Engineer: The target is a Pseudomonas type II toxin-antitoxin system toxin of the RelE/ParE family: MKKIEVVFTSTGELSAKKLRHNLVQRRGKPVANQLVNKLIQSIMDRLSEHPLSCPVSPQASQLGVLHYREYNTDGYRVLYEYFPEEHLVTVALVLSQQQSVEQMLTDYCLLWMPDQLSF

The starting binder is a nanobody: QVQLQESGGGLVQPGGSLRLSCAASGSIINIQDMGWYRQTPGNQRELVATITGIGAARYADSLKGRFTISRENAENTVYLQMNSLKPEDTAIYYCKYIDAEFGRGHYSYWGQGTQVTVSS

The two are predicted to dock like this:
């Protein structure tokens, strides 16, 4: 039986690194690593088994981006896309509840989109 | 265009160990998710392990902690440490690199594979 593969895009990776950095500043390195590791494992567990269990992201939808679903867990927001024919979930953003989805989509997705960087 | 170079396969006795490596090169913008799959004749490739660009690893349930995936610091090289090898681990092991970007779909790149044979 084929398991759904969960991967991070470049923006998913960078946003998770930024989240970890901010947590280190507030909570110290051991606690921050524990929280981020737990969050990453929760993302992979939930989305590999139940990729359709999370609603379409309201905040991304307001920006005209209609294909992201939003997994909310423990005060974090995870924007992801599911490709059922390929058994694949891609995680595009990992955010705290204090981070703006609009700002993060602006900062990461428009500035780091592959079409703009792959000349 | 991403190119993958696997190495480290070979013949080993049951209970032995091997370390596979996979180096990704080419048009790489960032450290991306990589993984190992294996295939026996007549079967589909099956997941062995994956590792995200941020270092989180995930394993097939059937491996019972015998294999460890890791990646070198800030590199697009991943390793699969395979311990306590059994004859049923005999397969071609493939490295996979996934280039998944926001709003554009994704591309999977596969290596040529490296043979692992476990026999007494």
């Amino acid at each position: 039986m084929k398991k759904i593969e969960v991967v991070f895009t470049s923006t998913g990776e960078l946003s998770a690194k930024k989240l970890r950095h901010n947590l280190v500043q507030r909570r110290g390195k051991p606690v921050a690593n524990q929280l981020v590791n737990k969050l990453i494992q929760s993302i992979m567990d939930r989305l590999s088994e139940h990729p359709l269990s999370c609603p379409v992201s309201p905040q991304a939808s307001q920006l005209g981006v209609l294909h992201y679903r939003e997994y909310n867990t423990d005060g974090y927001r995870v924007l992801y896309e599911y490709f059922p024919e390929e058994h694949l979930v891609t995680v595009a953003l990992v955010l705290s509840q204090q981070q703006s989805v609009e700002q993060m989509l602006t900062d990461y997705c428009l500035l780091w989109m592959p079409d703009q960087l792959s000349f | 265009q991403v190119q993958l170079q696997e190495s480290g396969g070979g013949l080993v006795q049951p209970g032995g160990s091997l370390r596979l490596s996979c180096a990704a090169s080419g048009s790489i913008i960032n450290i991306q998710d990589m993984g190992w799959y294996r295939q026996t004749p007549g079967n589909q490739r099956e997941l062995v392990a994956t590792i995200t660009g941020i270092g989180a690893a995930r394993y097939a349930d059937s491996l019972k902690g015998r294999f460890t995936i890791s990646r070198e610091n800030a590199e697009n090289t991943v390793y699969l440490q395979m311990n306590s090898l059994k004859p049923e681990d005999t397969a071609i092991y493939y490295c996979k690199y996934i280039d998944a970007e926001f709003g554009r779909g994704h591309y999977s790149y596969w290596g040529q594979g490296t043979q692992v044979t476990v026999s007494s």

Where does it sit?

Analyst: It covers the target's strand from Glu5 to Phe8, the adjoining loop and helix with Thr9, Ser10 and Glu13, and a helical face running from Ile40 to Glu49. The nanobody's CDR3 also reaches the target's Phe83, Glu86 and Leu88. Numbering is sequential along each chain, with no antibody scheme. Every structure and binding effect here is a computer prediction, with nothing measured.

Engineer: What does G53E do? The binder's Gly53, in CDR2, only grazes the target's Glu13.

Analyst: It is predicted to impair binding, so the starting design remains the parent, the best design so far and the base for each new variant. No reliable pose emerges, but a glutamate here would plausibly crowd or repel Glu13.

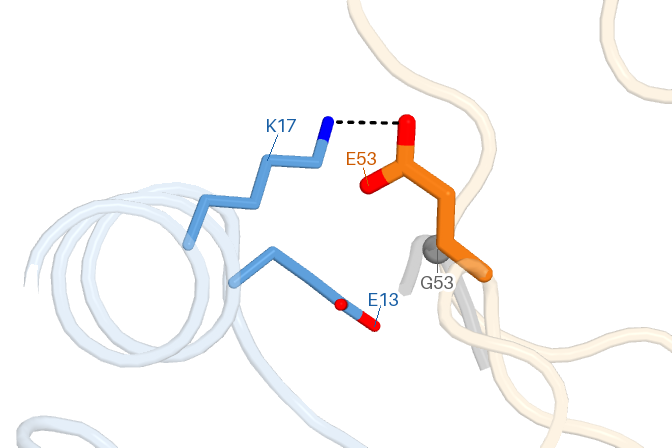
G53E beside the target's Glu13 and Lys17, with the old side chain in gray, the new one in orange and target residues in blue. Dashes in these pictures mark polar contacts in a single prediction; only those that persist from model to model count as bonds in the text.

Engineer: And G103V in CDR3, where glycine brushes the target's Tyr68?

Analyst: The calculation rates it about level with the parent, which stays. Valine rests against the target's Phe83, Glu86 and Leu88, and the binder's Ala100, Glu101 and Tyr107 gain contacts, while its Asn30, Ile98 and Phe102 lose some. The gains and losses may simply cancel.

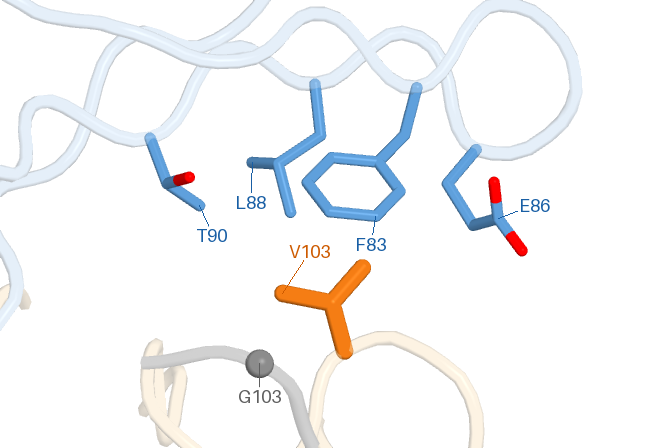
G103V with the target's Phe83, Glu86, Leu88 and Thr90, the old binder overlaid on the new pose.

Engineer: What about A57T? That CDR2 alanine has no consistent contact with the target.

Analyst: It is favored by the calculation and becomes the parent. Threonine makes no lasting contact either, and the only gain is elsewhere, between the binder's Phe102 and the target's Leu117. A beta-branched side chain might steady CDR2, but the contacts do not explain the result.

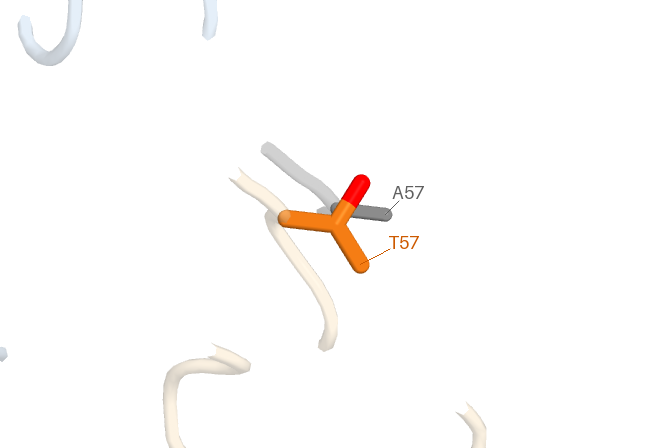
A57T, with no target residue near enough to be drawn.

Engineer: Take T52W, also in CDR2. The threonine lies against the target's Phe8 and Met44.

Analyst: Predicted binding is essentially unchanged, and the parent keeps threonine. Tryptophan retains those contacts and hydrogen-bonds to the backbone of the target's Val6. The binder's His106 gains a hydrogen bond to the target's Glu86, but its Arg58 loses one to Ser48, and its Asp33 comes near the like charge of Glu13. There seems to be room for bulk, without a net reward.

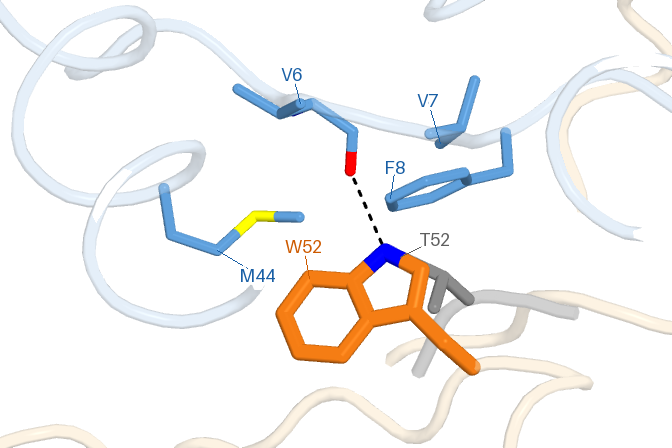
T52W with the target's Val6, Val7, Phe8 and Met44.

Engineer: In CDR1, Asp33 touches the target's Val7 and hydrogen-bonds to the backbone of Phe8. How does D33N fare?

Analyst: This replacement is predicted to improve binding and is carried forward. Asparagine makes the same contacts, while the binder's Phe102 lets go of the target's Leu117. The likely benefit is the loss of charge: a neutral amide is cheaper to bury and avoids repulsion from the target's Glu5 and Glu13.

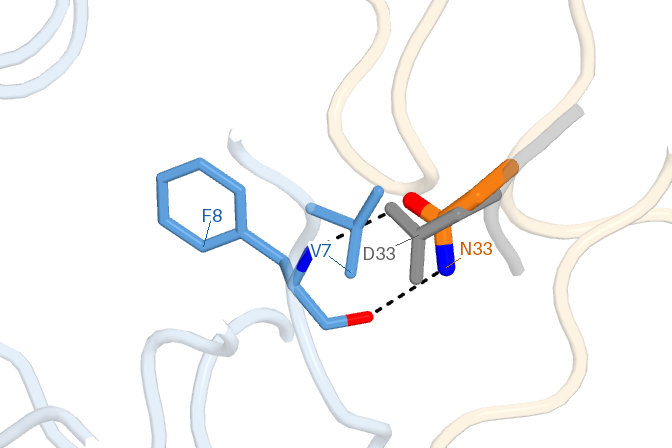
D33N with the target's Val7 and Phe8.

Engineer: What happens with G103P? In this parent, the CDR3 glycine holds no regular contact.

Analyst: The calculation sees little difference, so glycine stays. Proline just skims the target's Trp112, and the binder's Ala100 loses touch with the target's Thr90. With valine also neutral, this position appears to matter little.

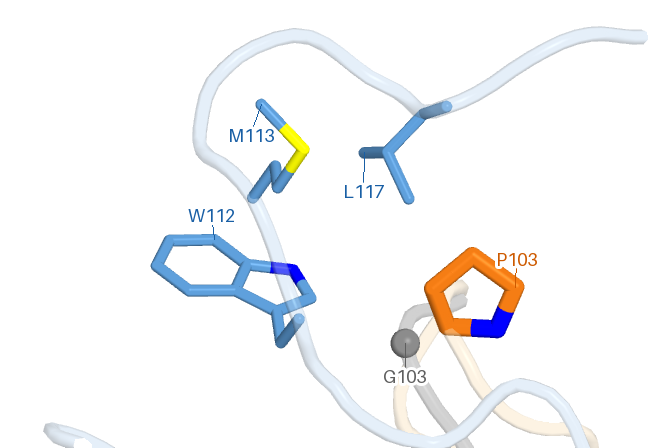
G103P with the target's Trp112, Met113 and Leu117.

Engineer: And E101Q, where the CDR3 glutamate hydrogen-bonds to the target's Ser10?

Analyst: It is neither favored nor disfavored, and the parent stands. Glutamine keeps the hydrogen bond, which suggests that at this side-chain length the charge adds little.

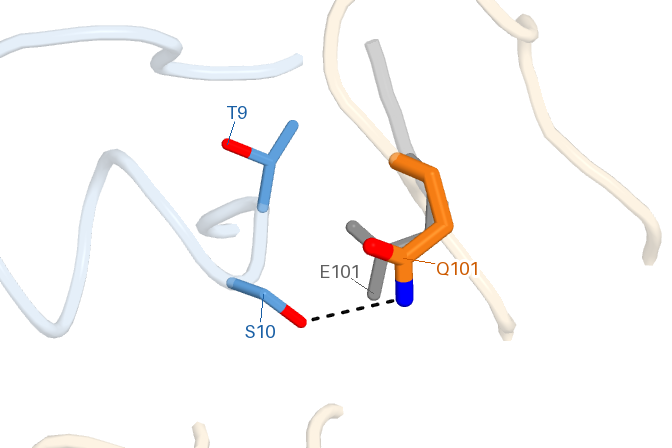
E101Q with the target's Thr9 and Ser10.

Engineer: Consider I54T/F102Y. Ile54 in CDR2 sits against the target's Phe8, Glu13 and Ile40, and Phe102 in CDR3 against its Tyr68.

Analyst: The pair is disfavored by the calculation and is dropped. Threonine keeps Phe8 and Ile40 but no longer reaches Glu13, while tyrosine still meets Tyr68. A smaller, more polar residue may cover that largely hydrophobic patch less well, though the two replacements cannot be judged separately.

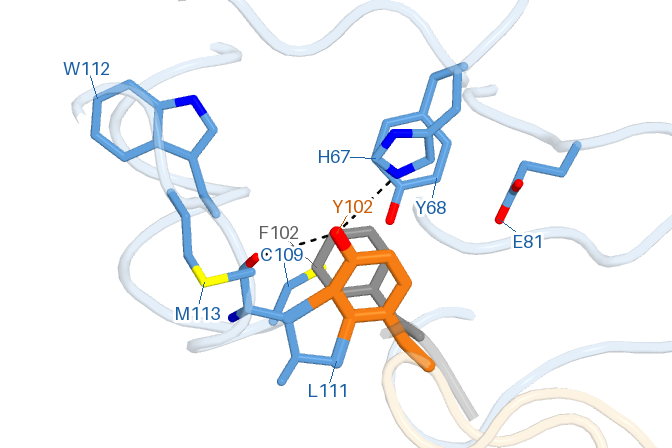
F102Y with the target's His67, Tyr68, Glu81, Cys109, Leu111, Trp112 and Met113.

Engineer: What of G53D, at the CDR2 glycine that lightly touches the target's Glu13?

Analyst: It is predicted to impair binding severely, so glycine is retained. Aspartate presses against Glu13, acid against acid. The binder's Ile98 also loses the target's Leu88, while its Phe102 gains Trp112. Repulsion would account for both acidic variants here, although any side chain might be too large.

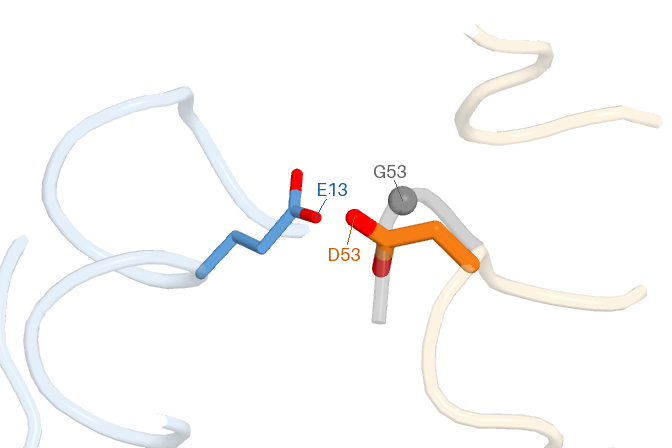
G53D with the target's Glu13.

Engineer: How about N33I? The parent's asparagine contacts the target's Val7 and bonds to the Phe8 backbone.

Analyst: The calculation strongly disfavors it, and it is set aside. The complex has no trustworthy pose, so any reason is tentative. Isoleucine's side chain cannot hydrogen-bond, and its branching may fit poorly against the strand.

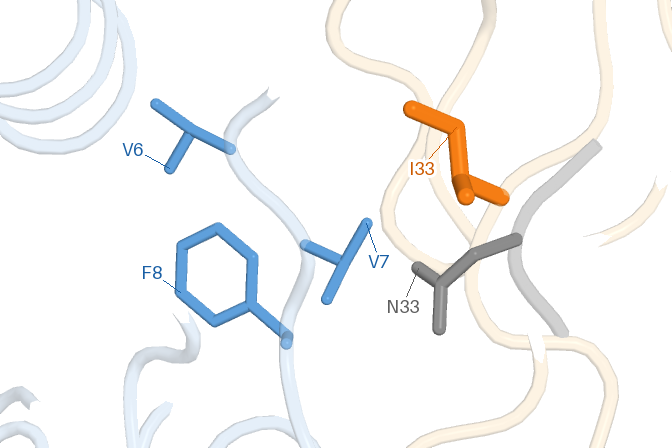
N33I with the target's Val6, Val7 and Phe8.

Engineer: And N33H, replacing the same asparagine at the target's Val7 and Phe8?

Analyst: Predicted binding holds about steady, and asparagine stays. Histidine keeps the Val7 contact and trades the Phe8 bond for hydrogen bonds to the target's Glu5 and Val6 backbone. The binder's Ile98 loses the target's Leu88. A compact polar side chain can apparently satisfy this strand in more than one way.

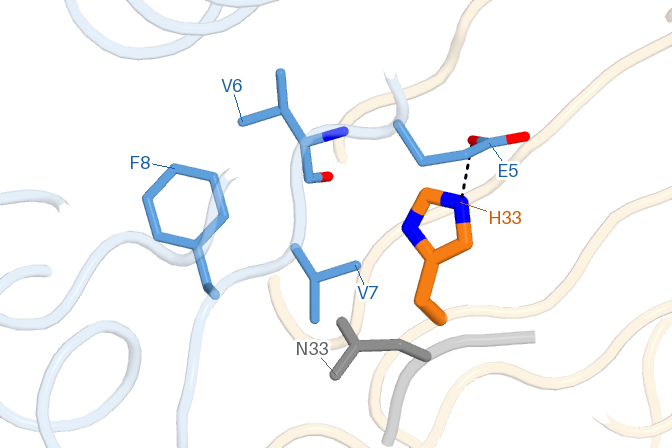
N33H with the target's Glu5, Val6, Val7 and Phe8.

Engineer: What does A56G/E101D do? Ala56 in CDR2 grazes the target's Ile40, and Glu101 hydrogen-bonds to its Ser10.

Analyst: Together they are predicted to improve binding, and both enter the parent. Glycine lightly touches the target's Ile40 and Met44. Aspartate nestles against Thr9 and Ser10, bonding to both the side chain and backbone of Ser10. In CDR2, Ile54 gains the target's Lys17, the Thr57 backbone bonds to Gln41, and Arg58 leans on Ser48, while the binder's Ala100 loses Thr90. The shorter acid may suit the start of the target's helix, and glycine may let CDR2 settle closer, but neither can be credited alone.

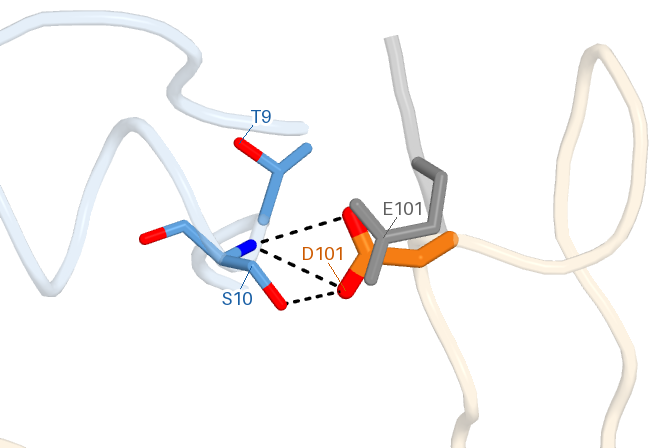
E101D with the target's Thr9 and Ser10.

Engineer: Now R58N in CDR2. Arginine forms salt bridges with the target's Asp45 and Glu49, hydrogen-bonds to Ser48, lies along Met44 and Ser48, and sits near the like charge of Lys3.

Analyst: The calculation favors it, making it the new parent. Asparagine keeps only the Met44 contact. The backbone of the binder's Tyr59 now bonds to the target's Lys3, although its Asp61 comes near the negative Glu49. Perhaps removing the positive charge lets Lys3 approach, and the salt bridges were worth less than they looked, as is common when they are exposed to water.

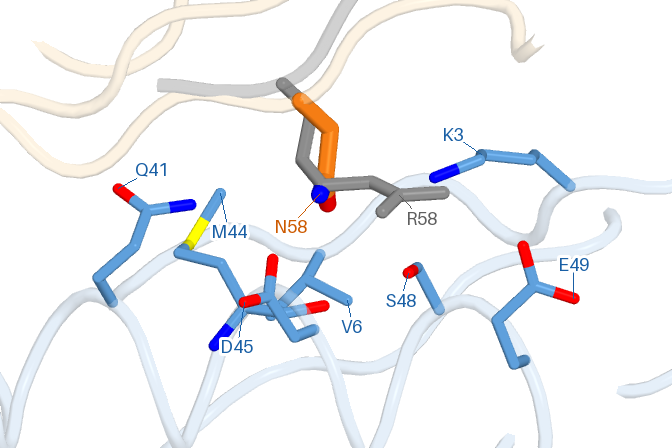
R58N with the target's Lys3, Val6, Gln41, Met44, Asp45, Ser48 and Glu49.

Engineer: And A100T, where the CDR3 alanine rests on the target's Thr9?

Analyst: There is no appreciable predicted change, so alanine remains. Threonine makes the same contact, and its hydroxyl seems to find no partner.

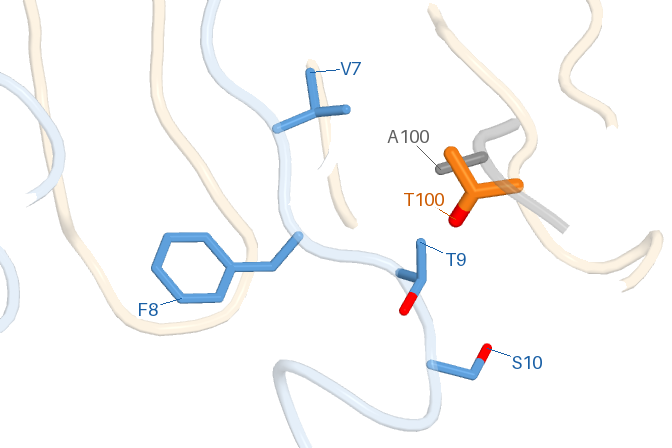
A100T with the target's Val7, Phe8, Thr9 and Ser10.

Engineer: What about N33R? Asparagine still meets the target's Val7 and the Phe8 backbone.

Analyst: Binding is predicted to be greatly impaired, and the parent is kept. Arginine preserves the Phe8 bond but leaves Val7, stretching over the target's Thr9 to bond with Ser10. The binder's Ala100 loses Thr9, while its Asn30 gains a bond to the target's Glu13. The long, charged side chain probably intrudes where CDR3 sits, so the backbone bond alone appears insufficient.

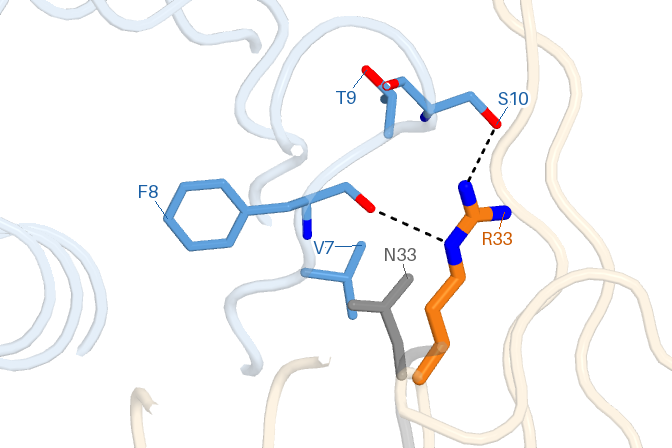
N33R with the target's Val7, Phe8, Thr9 and Ser10.

Engineer: And I54W? The CDR2 isoleucine now touches the target's Phe8, Glu13, Lys17 and Ile40.

Analyst: It is heavily disfavored by the calculation, so isoleucine stays. Tryptophan extends to the target's Ala16, Arg20 and Val36 but abandons Phe8. The binder's Asn58 also loses the target's Met44, and its Ile98 loses Val7. The large ring likely wedges the binder away from the center of the site.

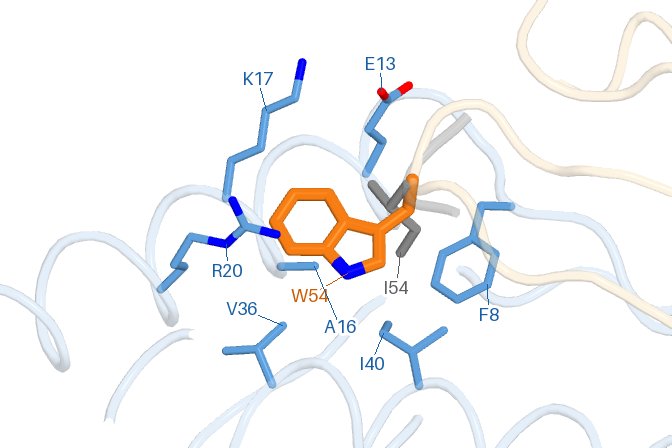
I54W with the target's Phe8, Glu13, Ala16, Lys17, Arg20, Val36 and Ile40.

Engineer: Which design comes out best overall?

Analyst: The one carrying D33N/A56G/A57T/R58N/E101D. It is predicted to bind far better than the start, with a confidently modelled interface.

Its sequence is: QVQLQESGGGLVQPGGSLRLSCAASGSIINIQNMGWYRQTPGNQRELVATITGIGGTNYADSLKGRFTISRENAENTVYLQMNSLKPEDTAIYYCKYIDADFGRGHYSYWGQGTQVTVSS

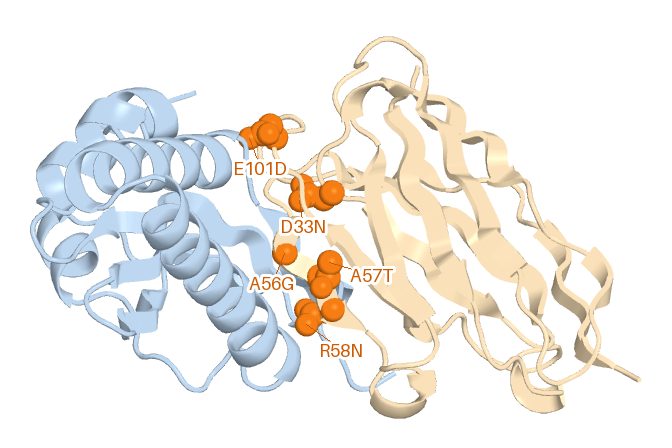
The whole final complex, with the target in pale blue, the binder in pale orange and side chains that differ from the start as orange spheres.

Engineer: So what does this target want from a binder?

Analyst: The predictions favor close coverage of its stretch from Glu5 to Ser10. At binder position 33 they prefer a compact, neutral hydrogen-bonding side chain, asparagine or histidine. Aspartate at 101 holds the target's Ser10 and is favored together with glycine at 56. The binder's Tyr37, Lys96 and Ile98 surround the target's Glu5, its Asp61 pairs with Lys3, and its His106 covers Phe83, Glu86 and Leu88, though none of these is varied.

In CDR2, the predictions favor glycine at 53, a medium-sized hydrophobic residue at 54 against the target's Phe8 and Ile40, threonine at 57, and asparagine over arginine at 58 beside Met44. Positions 52, 100 and 103 accept the replacements tried without benefit. What they disfavor is an acid at 53 next to the target's Glu13, tryptophan at 54, and isoleucine or arginine at 33.